Target, the secretion activating protein from Enterobacteriaceae: MNPIIDGIIALEGGYVFNPKDKGGATHWGITEATARAHGYAGDMRDLTRTEAYAILEEDYWIKPGFDVISTLSWPVSFELCDAAVNIGAYHPSAWLQRWLNVFNHEGKRYPDIHVDGNIGPRTLAALEHYLVRRGQEGEAVLVKALNCSQGEYYLNVAEKTTTTNNLFMAGLRIE

Starting binder, a nanobody numbered sequentially along its chain: DVQLVESGGGLVQPGGSLRLSCAASESIFRTRFMAWYRQGPGEQRELVAVIGPLGSTDYADSVKGRFTISRDNAKNMVYLLMSNLRPEDTAVYYCNRRVTYPWGQGTQVTVSS

Modelled complex:
């Protein structure tokens, strides 16, 4: 059970419908549009917690490849997923690829990988090479590096909007 | 509980070869980084070799080119092939996960004339 996804469900809670909201009804943090895209055909009031979990897990854990990352490093996979539920999977996945390139000692330990935001075999191989060399200490460094990228991202967003506090706090899941 | 059992140690002449084996009672090895460590008399345990679940390896500088770590996931085995052994390689060899985990009894390797 992924604690990030459980946390979304717990925070978002029950059924919500605002007739003026283009997204339709929401239950467990799942919009009607998202539920329908995943093949749910029932009434949104009847969407179960288990069904909502499966939808969120597919979108934020499985589809981005973070489940496969977790076989190499749970802390890295957790950090990526935590960012992705707020800003989508592209940026966190690209940050991982960029940091792996930075940490490869100018290609001497493993080649640079293409920074495309897609977690594939080349990204997994680079992460494994990084971890066999650097172990738990390198794992912690990589998690911190991903956090730095996330902080810079939120800072840039805040500099461009008038709702700075709400957006930054949403990244911390305060709202 | 998963038990780690090291075997294959023994007495060998300098320049000789030996293959150590590490068995687990479960398939824990398939999804884990596994490592060989060694501890010489009066010394701290040191990392010798690491293998990842996808097959990437790394070695301590003192054994690079002479030792080879490998795994057989179907048998839940990790191996250390040691070549060109030197007296300085004399130690108790342990396999373990690359995180905190209970140690096995180890297997003694003695390199002597």
């Amino acid at each position: 059970m992924n604690p990030i996804i459980d946390g979304i469900i717990a925070l978002e809670g029950g059924y919500v419908f605002n007739p003026k909201d283009k997204g339709g009804a929401t239950h467990w943090g799942i919009t009607e549009a998202t539920a329908r895209a995943h093949g749910y055909a029932g009434d949104m009031r009847d969407l179960t917690r288990t069904e909502a979990y499966a939808i969120l897990e597919e979108d934020y854990w499985i589809k981005p490849g973070f489940d496969v990352i977790s076989t190499l490093s749970w802390p890295v996979s957790f950090e990526l997923c935590d960012a992705a539920v707020n800003i989508g999977a592209y940026h966190p996945s690209a940050w991982l690829q960029r940091w792996l390139n930075v940490f490869n000692h100018e290609g001497k330990r493993y080649p640079d990988i293409h920074v495309d935001g897609n977690i594939g075999p080349r990204t997994l191989a680079a992460l494994e090479h990084y971890l066999v060399r650097r172990g738990q200490e390198g794992e912690a460094v990589l998690v911190k590096a991903l956090n730095c990228s996330q902080g810079e991202y939120y800072l840039n967003v805040a500099e461009k909007t008038t709702t700075t506090n709400n957006l930054f706090m949403a990244g911390l899941r305060i709202e | 509980d998963v038990q780690l059992v090291e075997s294959g140690g023994g007495l060998v002449q300098p320049g000789g070869s030996l293959r150590l084996s590490c068995a687990a009672s479960e398939s824990i090895f398939r999804t884990r980084f596994m490592a060989w460590y060694r501890q010489g008399p009066g010394e701290q345990r040191e990392l010798v070799a690491v293998i990842g679940p996808l097959g990437s390896t790394d070695y301590a500088d003192s054994v690079k080119g002479r030792f080879t770590i490998s795994r057989d996931n179907a048998k839940n085995m990790v191996y250390l092939l040691m070549s060109n052994l030197r007296p300085e390689d004399t130690a108790v060899y342990y396999c373990n996960r690359r995180v905190t985990y209970p140690w096995g009894q180890g297997t003694q390797v003695t390199v002597s004339s």

All structures and binding outcomes here were computed, not measured.

## Step 1

Basically, mutating the binder's Gly52 to Ala, Pro53 to Leu, Leu54 to Ser and Ser56 to Tyr pushed predicted binding far below that of the starting design. In the original CDR2 loop, Pro53 and Leu54 had rested against the target's Leu72, and Leu54 and Ser56 had hydrogen bonded to its Glu128. The variant had no reliable pose, so the mutations' separate effects were unclear.

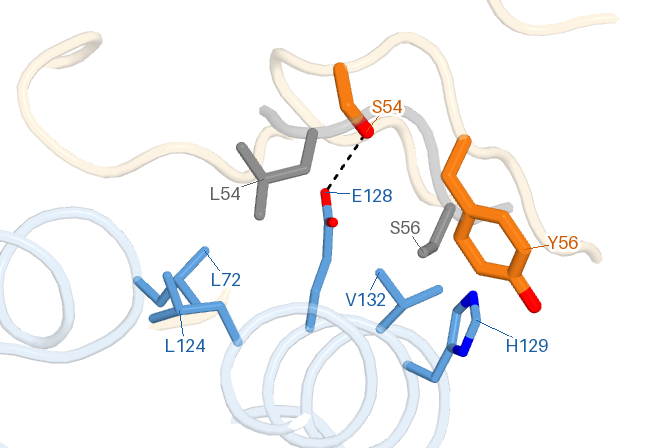
Ser56 to Tyr and Leu54 to Ser, with old side chains in gray, new ones in orange, and the target's Leu72, Leu124, Glu128, His129 and Val132 in blue. These views use one predicted model apiece and draw its polar contacts as dashes; the text counts only contacts that most of the models share.

## Step 2

The outcome of Gly55 to His in CDR2 was no real change in predicted binding. Both residues made a backbone hydrogen bond to the target's Glu128, which needs no particular side chain. The starting design was kept.

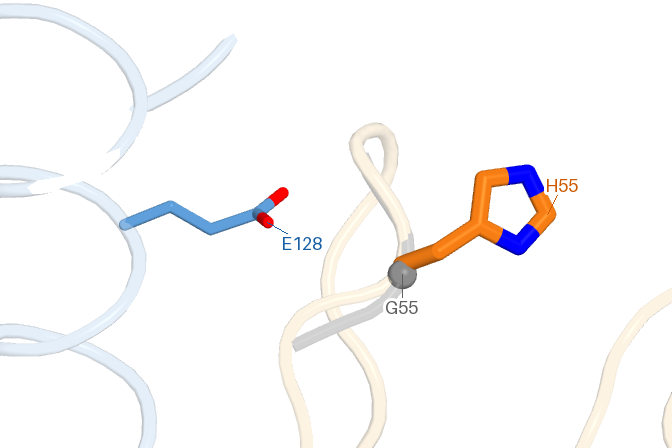
Gly55 to His beside the target's Glu128.

## Step 3

The change was Gly52 to Leu, Ser56 to Thr, Thr57 to Ile and Asp58 to Phe, all in CDR2, and the modelled hold on the target was much looser. No dependable pose emerged. Asp58 had formed a salt bridge with the target's Arg133, which Phe cannot do, and Leu may have crowded the loop at position 52.

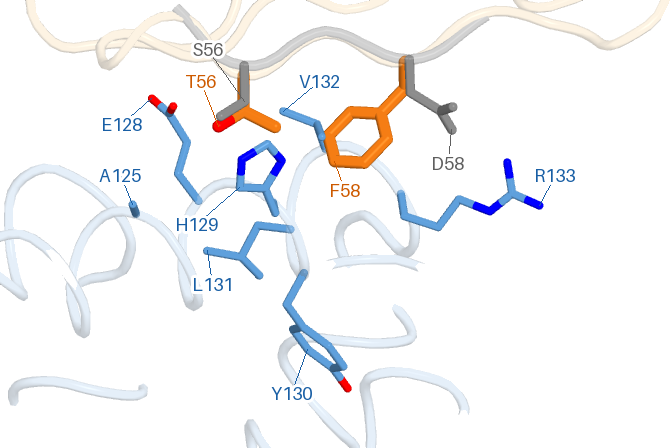
Ser56 to Thr and Asp58 to Phe, laid onto the earlier pose near the target's Glu128, His129, Val132 and Arg133.

## Step 4

With Leu54 to Ile, Gly55 to Tyr, Arg98 to Tyr and Val99 to Gly, predicted binding stayed about level, and the starting design remained. In CDR3, Tyr98 kept a hydrogen bond to the backbone of the target's Val132 and added packing against Val132 and Gly135. However, Ile54 lost the target's Leu72, and Gly99 only grazed its Gln136. Gains and losses may have cancelled.

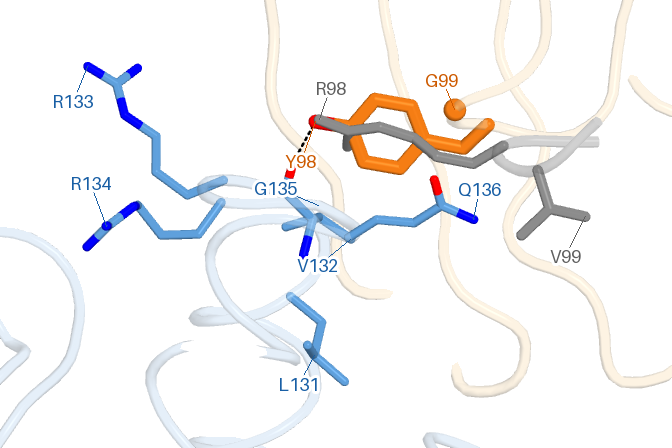
Arg98 to Tyr and Val99 to Gly near the target's Val132, Gly135 and Gln136.

## Step 5

For the binder carrying Thr31 to Phe and Ser56 to Ala, predicted association was favored over the starting design, making it the best design so far. In CDR1, Phe31 lay against the target's Thr71, which the shorter Thr had only brushed. Ala56 gave up the serine's side-chain hydrogen bond to the target's Glu128 but kept the backbone bond and the packing against Glu128, His129 and Val132. The binder's Leu54 also lost contact with the target's Leu124. The added surface at position 31 may have outweighed these losses, though neither mutation was tried alone.

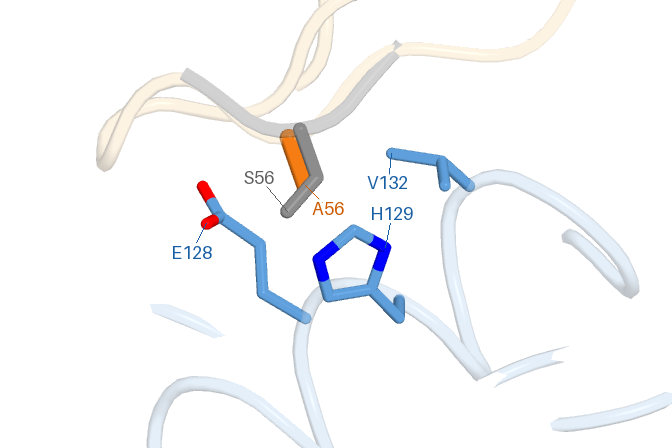
Ser56 to Ala against the target's Glu128, His129 and Val132.

## Step 6

Pro53 to Leu with Arg98 to Ser drove predicted binding sharply downward from the best design so far, leaving no trustworthy pose. Pro53 had touched the target's Leu72, and Arg98 had hydrogen bonded to the backbone of its Leu131 and Val132. Ser was probably too short to reach, and losing proline may have loosened CDR2.

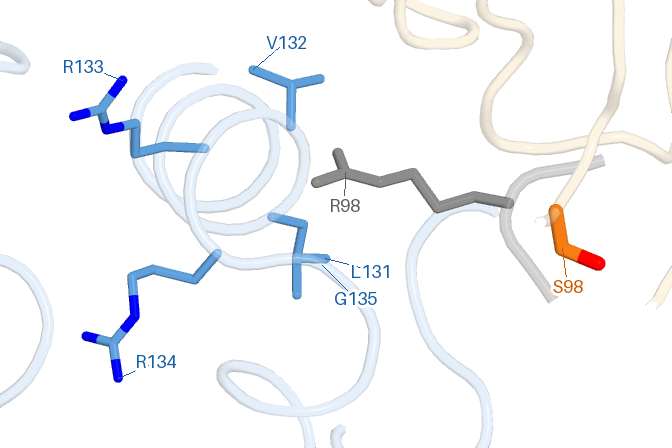
Arg98 to Ser near the target's Leu131 and Val132.

## Step 7

The outcome of Gly52 to Val, Gly55 to Tyr, Ala56 to Gly and Arg98 to Leu was a large loss of predicted binding. The variant could not be placed with confidence. Gly56 lacked the methyl group that had faced the target's helix around Glu128, and Leu98 had no side-chain hydrogen bond donor. As in steps 1 and 3, Gly52 had been enlarged, suggesting little room there, although other mutations always accompanied it.

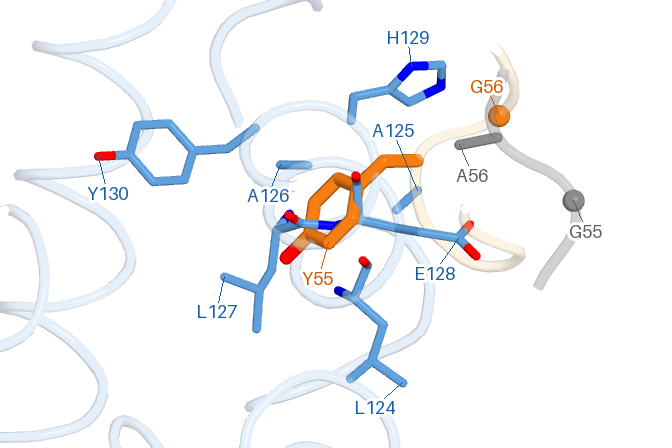
Gly55 to Tyr and Ala56 to Gly, laid onto the earlier pose by the target's Ala125, Glu128 and His129.

## Step 8

The change was Leu54 to Tyr alone, and the predicted hold on the target was tighter. Tyr54 kept leucine's contacts with the target's Leu72 and Glu128, including the backbone hydrogen bond, while regaining Leu124 and adding a hydrogen bond to Thr71. Tyrosine appeared to suit this site because its ring could cover both leucines while its hydroxyl reached a polar partner. This became the best design so far.

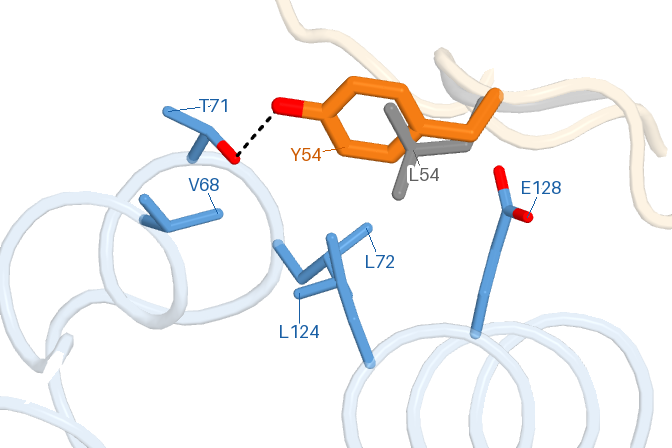
Leu54 to Tyr among the target's Thr71, Leu72, Leu124 and Glu128.

## Step 9

When Gly55 to His and Val99 to Ser were made, predicted binding improved, and both were carried forward. His55 made the same backbone bond to the target's Glu128, and Ser99, like Val, only skimmed its Gln136. The contacts did not explain the gain, and His55 alone had been neutral in the starting design.

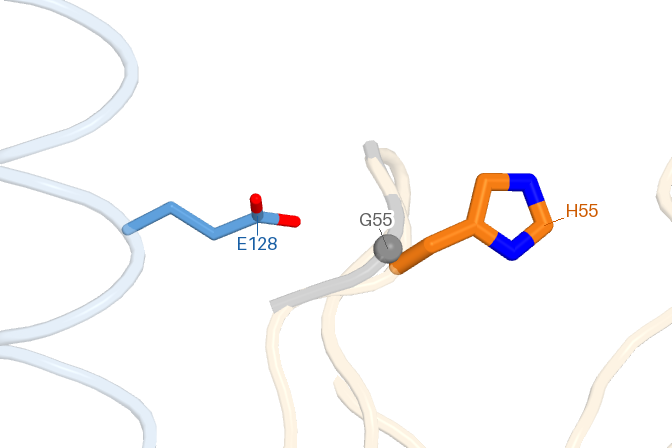
Gly55 to His next to the target's Glu128.

## Step 10

For the binder carrying Ile28 to Asp, Phe31 to Met, Arg98 to Tyr and Tyr101 to Gly, modelled association was favored over the best design so far, and all four were kept. Tyr98 traded arginine's hydrogen bond to the target's Leu131 for packing against its Val132 and Gly135, while still bonding to the Val132 backbone. Met31 took over the contact with the target's Thr71, and positions 28 and 101 had no lasting contacts before or after. The ring at 98 was a plausible contributor, but it was not isolated and had also been part of the neutral step 4.

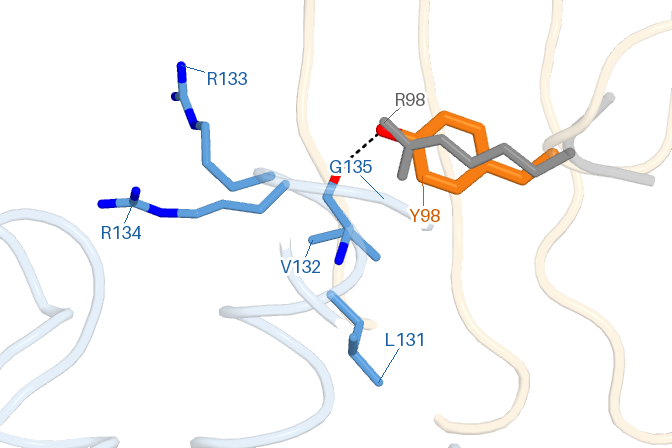
Arg98 to Tyr by the target's Leu131, Val132 and Gly135.

## Step 11

Val50 to Leu and Ala56 to Leu, both in CDR2, sent predicted binding steeply downward, and the binder took a different pose. Both original residues had sat against the target's Val132. Leu50 instead met the target's Pro121, Arg122 and Ala125, and Leu56 met Pro121. The larger side chains probably did not fit the original site.

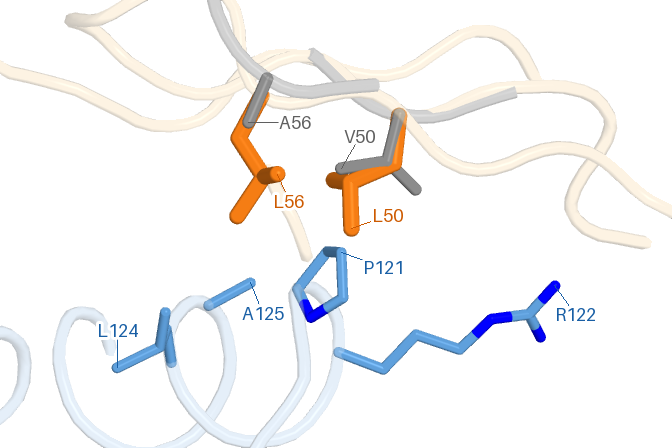
Ala56 to Leu and Val50 to Leu, with the old binder laid onto the new pose by the target's Pro121, Arg122 and Ala125.

## Step 12

The outcome of Met31 to Phe, Phe33 to Tyr, Val50 to Leu and Ile51 to Thr was a large drop in predicted binding, again with a shifted pose. In CDR1, Phe33 had nestled among the target's Leu72, Glu128, Leu131 and Val132, whereas Tyr33 lay on Leu124, Ala125 and Glu128. A hydroxyl may have been unwelcome in that largely hydrophobic patch. Leu50 moved to the same place as in step 11, making it a suspect in both shifts.

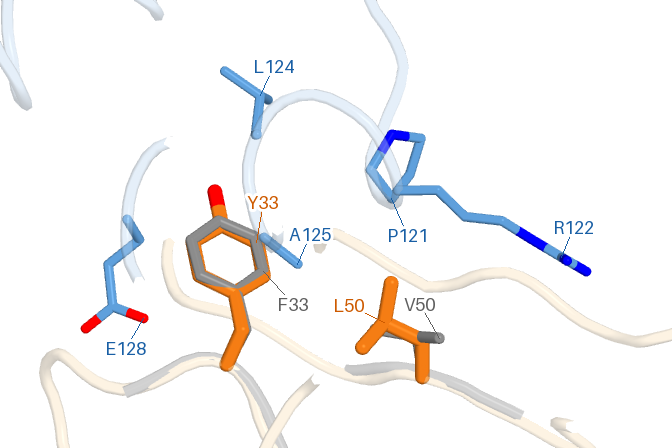
Phe33 to Tyr and Val50 to Leu, with the old binder laid onto the new pose by the target's Pro121, Arg122, Leu124, Ala125 and Glu128.

## Step 13

The change was Met31 to Phe with Arg32 to Ser, and the predicted hold was neither tighter nor looser. Phe covered the target's Thr71 as Met had, suggesting that either large hydrophobic residue served, and position 32 made no stable contact. Neither mutation was kept.

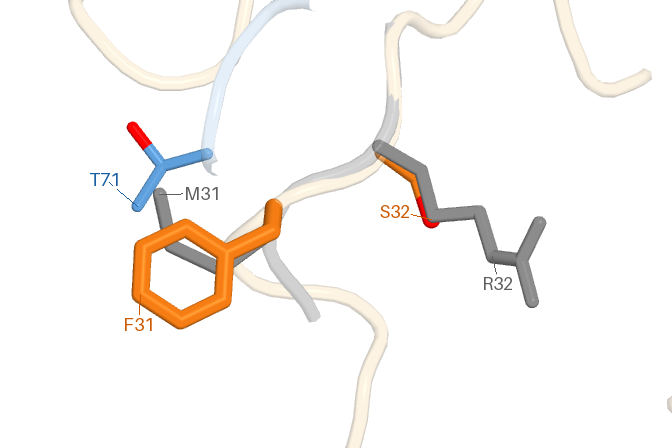
Met31 to Phe and Arg32 to Ser, with the target's Thr71.

## Step 14

Once Val50 to Trp and Thr57 to Val were made, predicted binding was badly compromised, with no credible pose. Val50 had pressed against the target's Val132, while Thr57 had made only glancing contacts. Together with steps 11 and 12, this suggested that position 50 could not take more bulk.

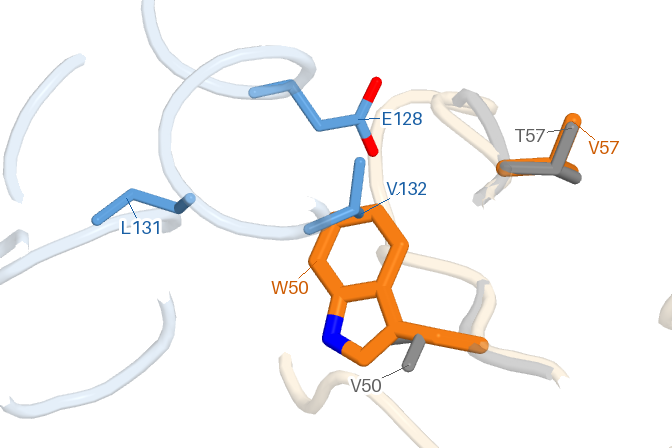
Val50 to Trp and Thr57 to Val, laid onto the earlier pose near the target's Glu128, Leu131 and Val132.

## Step 15

For the binder carrying Tyr54 to Leu, His55 to Phe, Thr57 to Ser and Tyr98 to Arg, predicted association was disfavored relative to the best design so far. Leu54 lost the target's Thr71 and Leu124, reversing the contacts gained in step 8. Arg98 recovered the hydrogen bond to the target's Leu131 but lost Gly135, while positions 55 and 57 changed little. Removing the tyrosines was the likeliest cause.

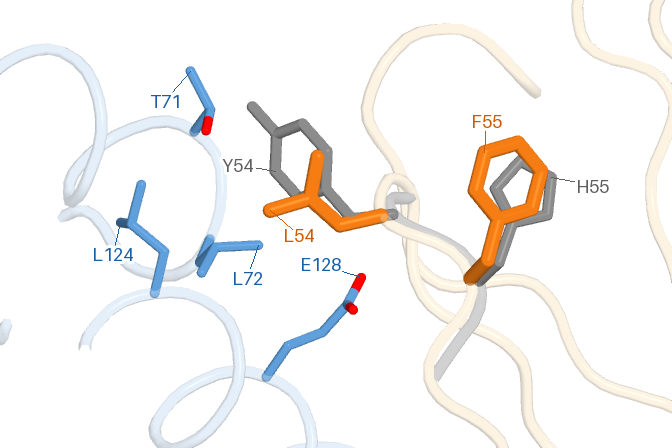
Tyr54 to Leu and His55 to Phe by the target's Thr71, Leu72, Leu124 and Glu128.

## Step 16

Basically, Arg32 to Ser in CDR1 and Thr100 to Gly in CDR3 left predicted binding about where it was. Neither position touched the target consistently before or after, and neither mutation was kept.

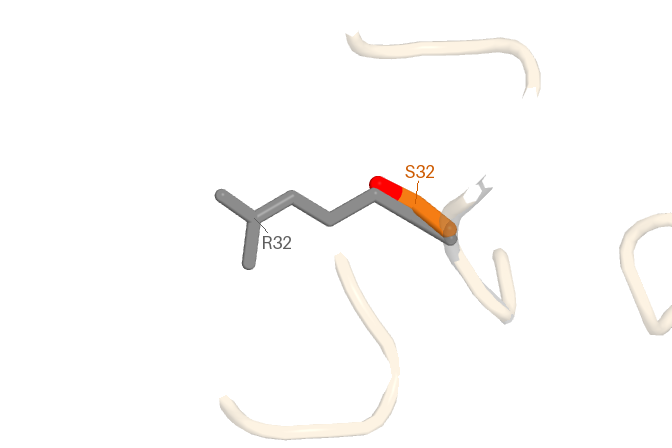
Arg32 to Ser, with no target residue close enough to be drawn.

## Step 17

The outcome of Ile51 to Arg and Ser99 to Arg was a loss of predicted binding. Position 51 still only brushed the target's Val132, and position 99 its Gln136, so the contacts gave no explanation. Added positive charge may have been unfavorable near a site bearing the target's Arg133 and Arg134.

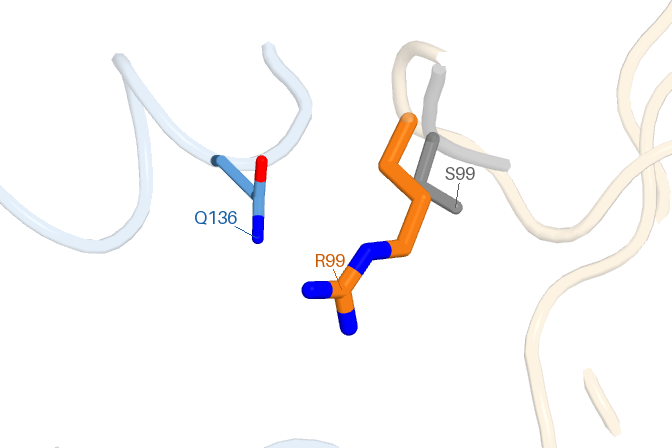
Ser99 to Arg near the target's Gln136.

## The design and its target

The best design overall came from step 10 and combined the mutations of steps 5, 8, 9 and 10. It had a confidently modelled interface and was predicted to bind far better than the starting design.

Final sequence: DVQLVESGGGLVQPGGSLRLSCAASESDFRMRFMAWYRQGPGEQRELVAVIGPYHATDYADSVKGRFTISRDNAKNMVYLLMSNLRPEDTAVYYCNRYSTGPWGQGTQVTVSS

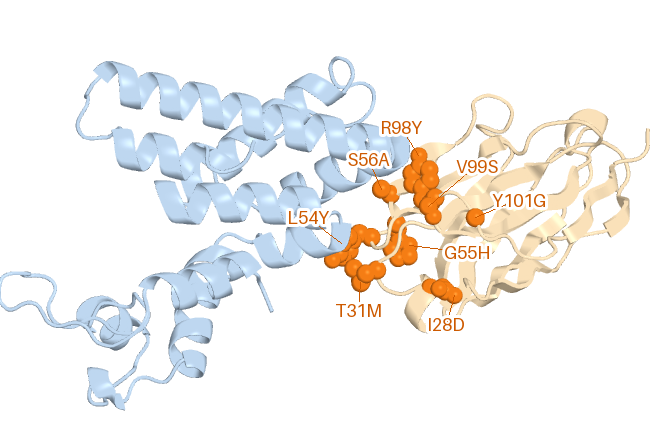
The whole final complex, with the target in pale blue, the binder in pale orange and side chains that differ from the start as orange spheres.

The predictions favored a binder that covered the target's Thr71 and Leu72 and its helix from Leu124 to Arg133. The clearest preference was for the binder's Tyr54, combining a ring with a hydrogen bond donor. Phe33 filled the hydrophobic patch, Pro53 met the target's Leu72, and Met or Phe at 31 covered its Thr71. Compact Val50 and Ala56 fitted against the target's Val132, and Tyr98 both packed on it and bonded to its backbone. The binder's backbone at 54 to 56 held the target's Glu128, with several side chains tolerated at 55, and acidic Asp58 paired with the target's Arg133.

On evidence from combined mutations, the predictions disfavored enlarging the binder's positions 50, 52 and 56, replacing Phe33, Pro53 or Asp58, putting Ser or Leu at 98, and adding arginines at 51 and 99.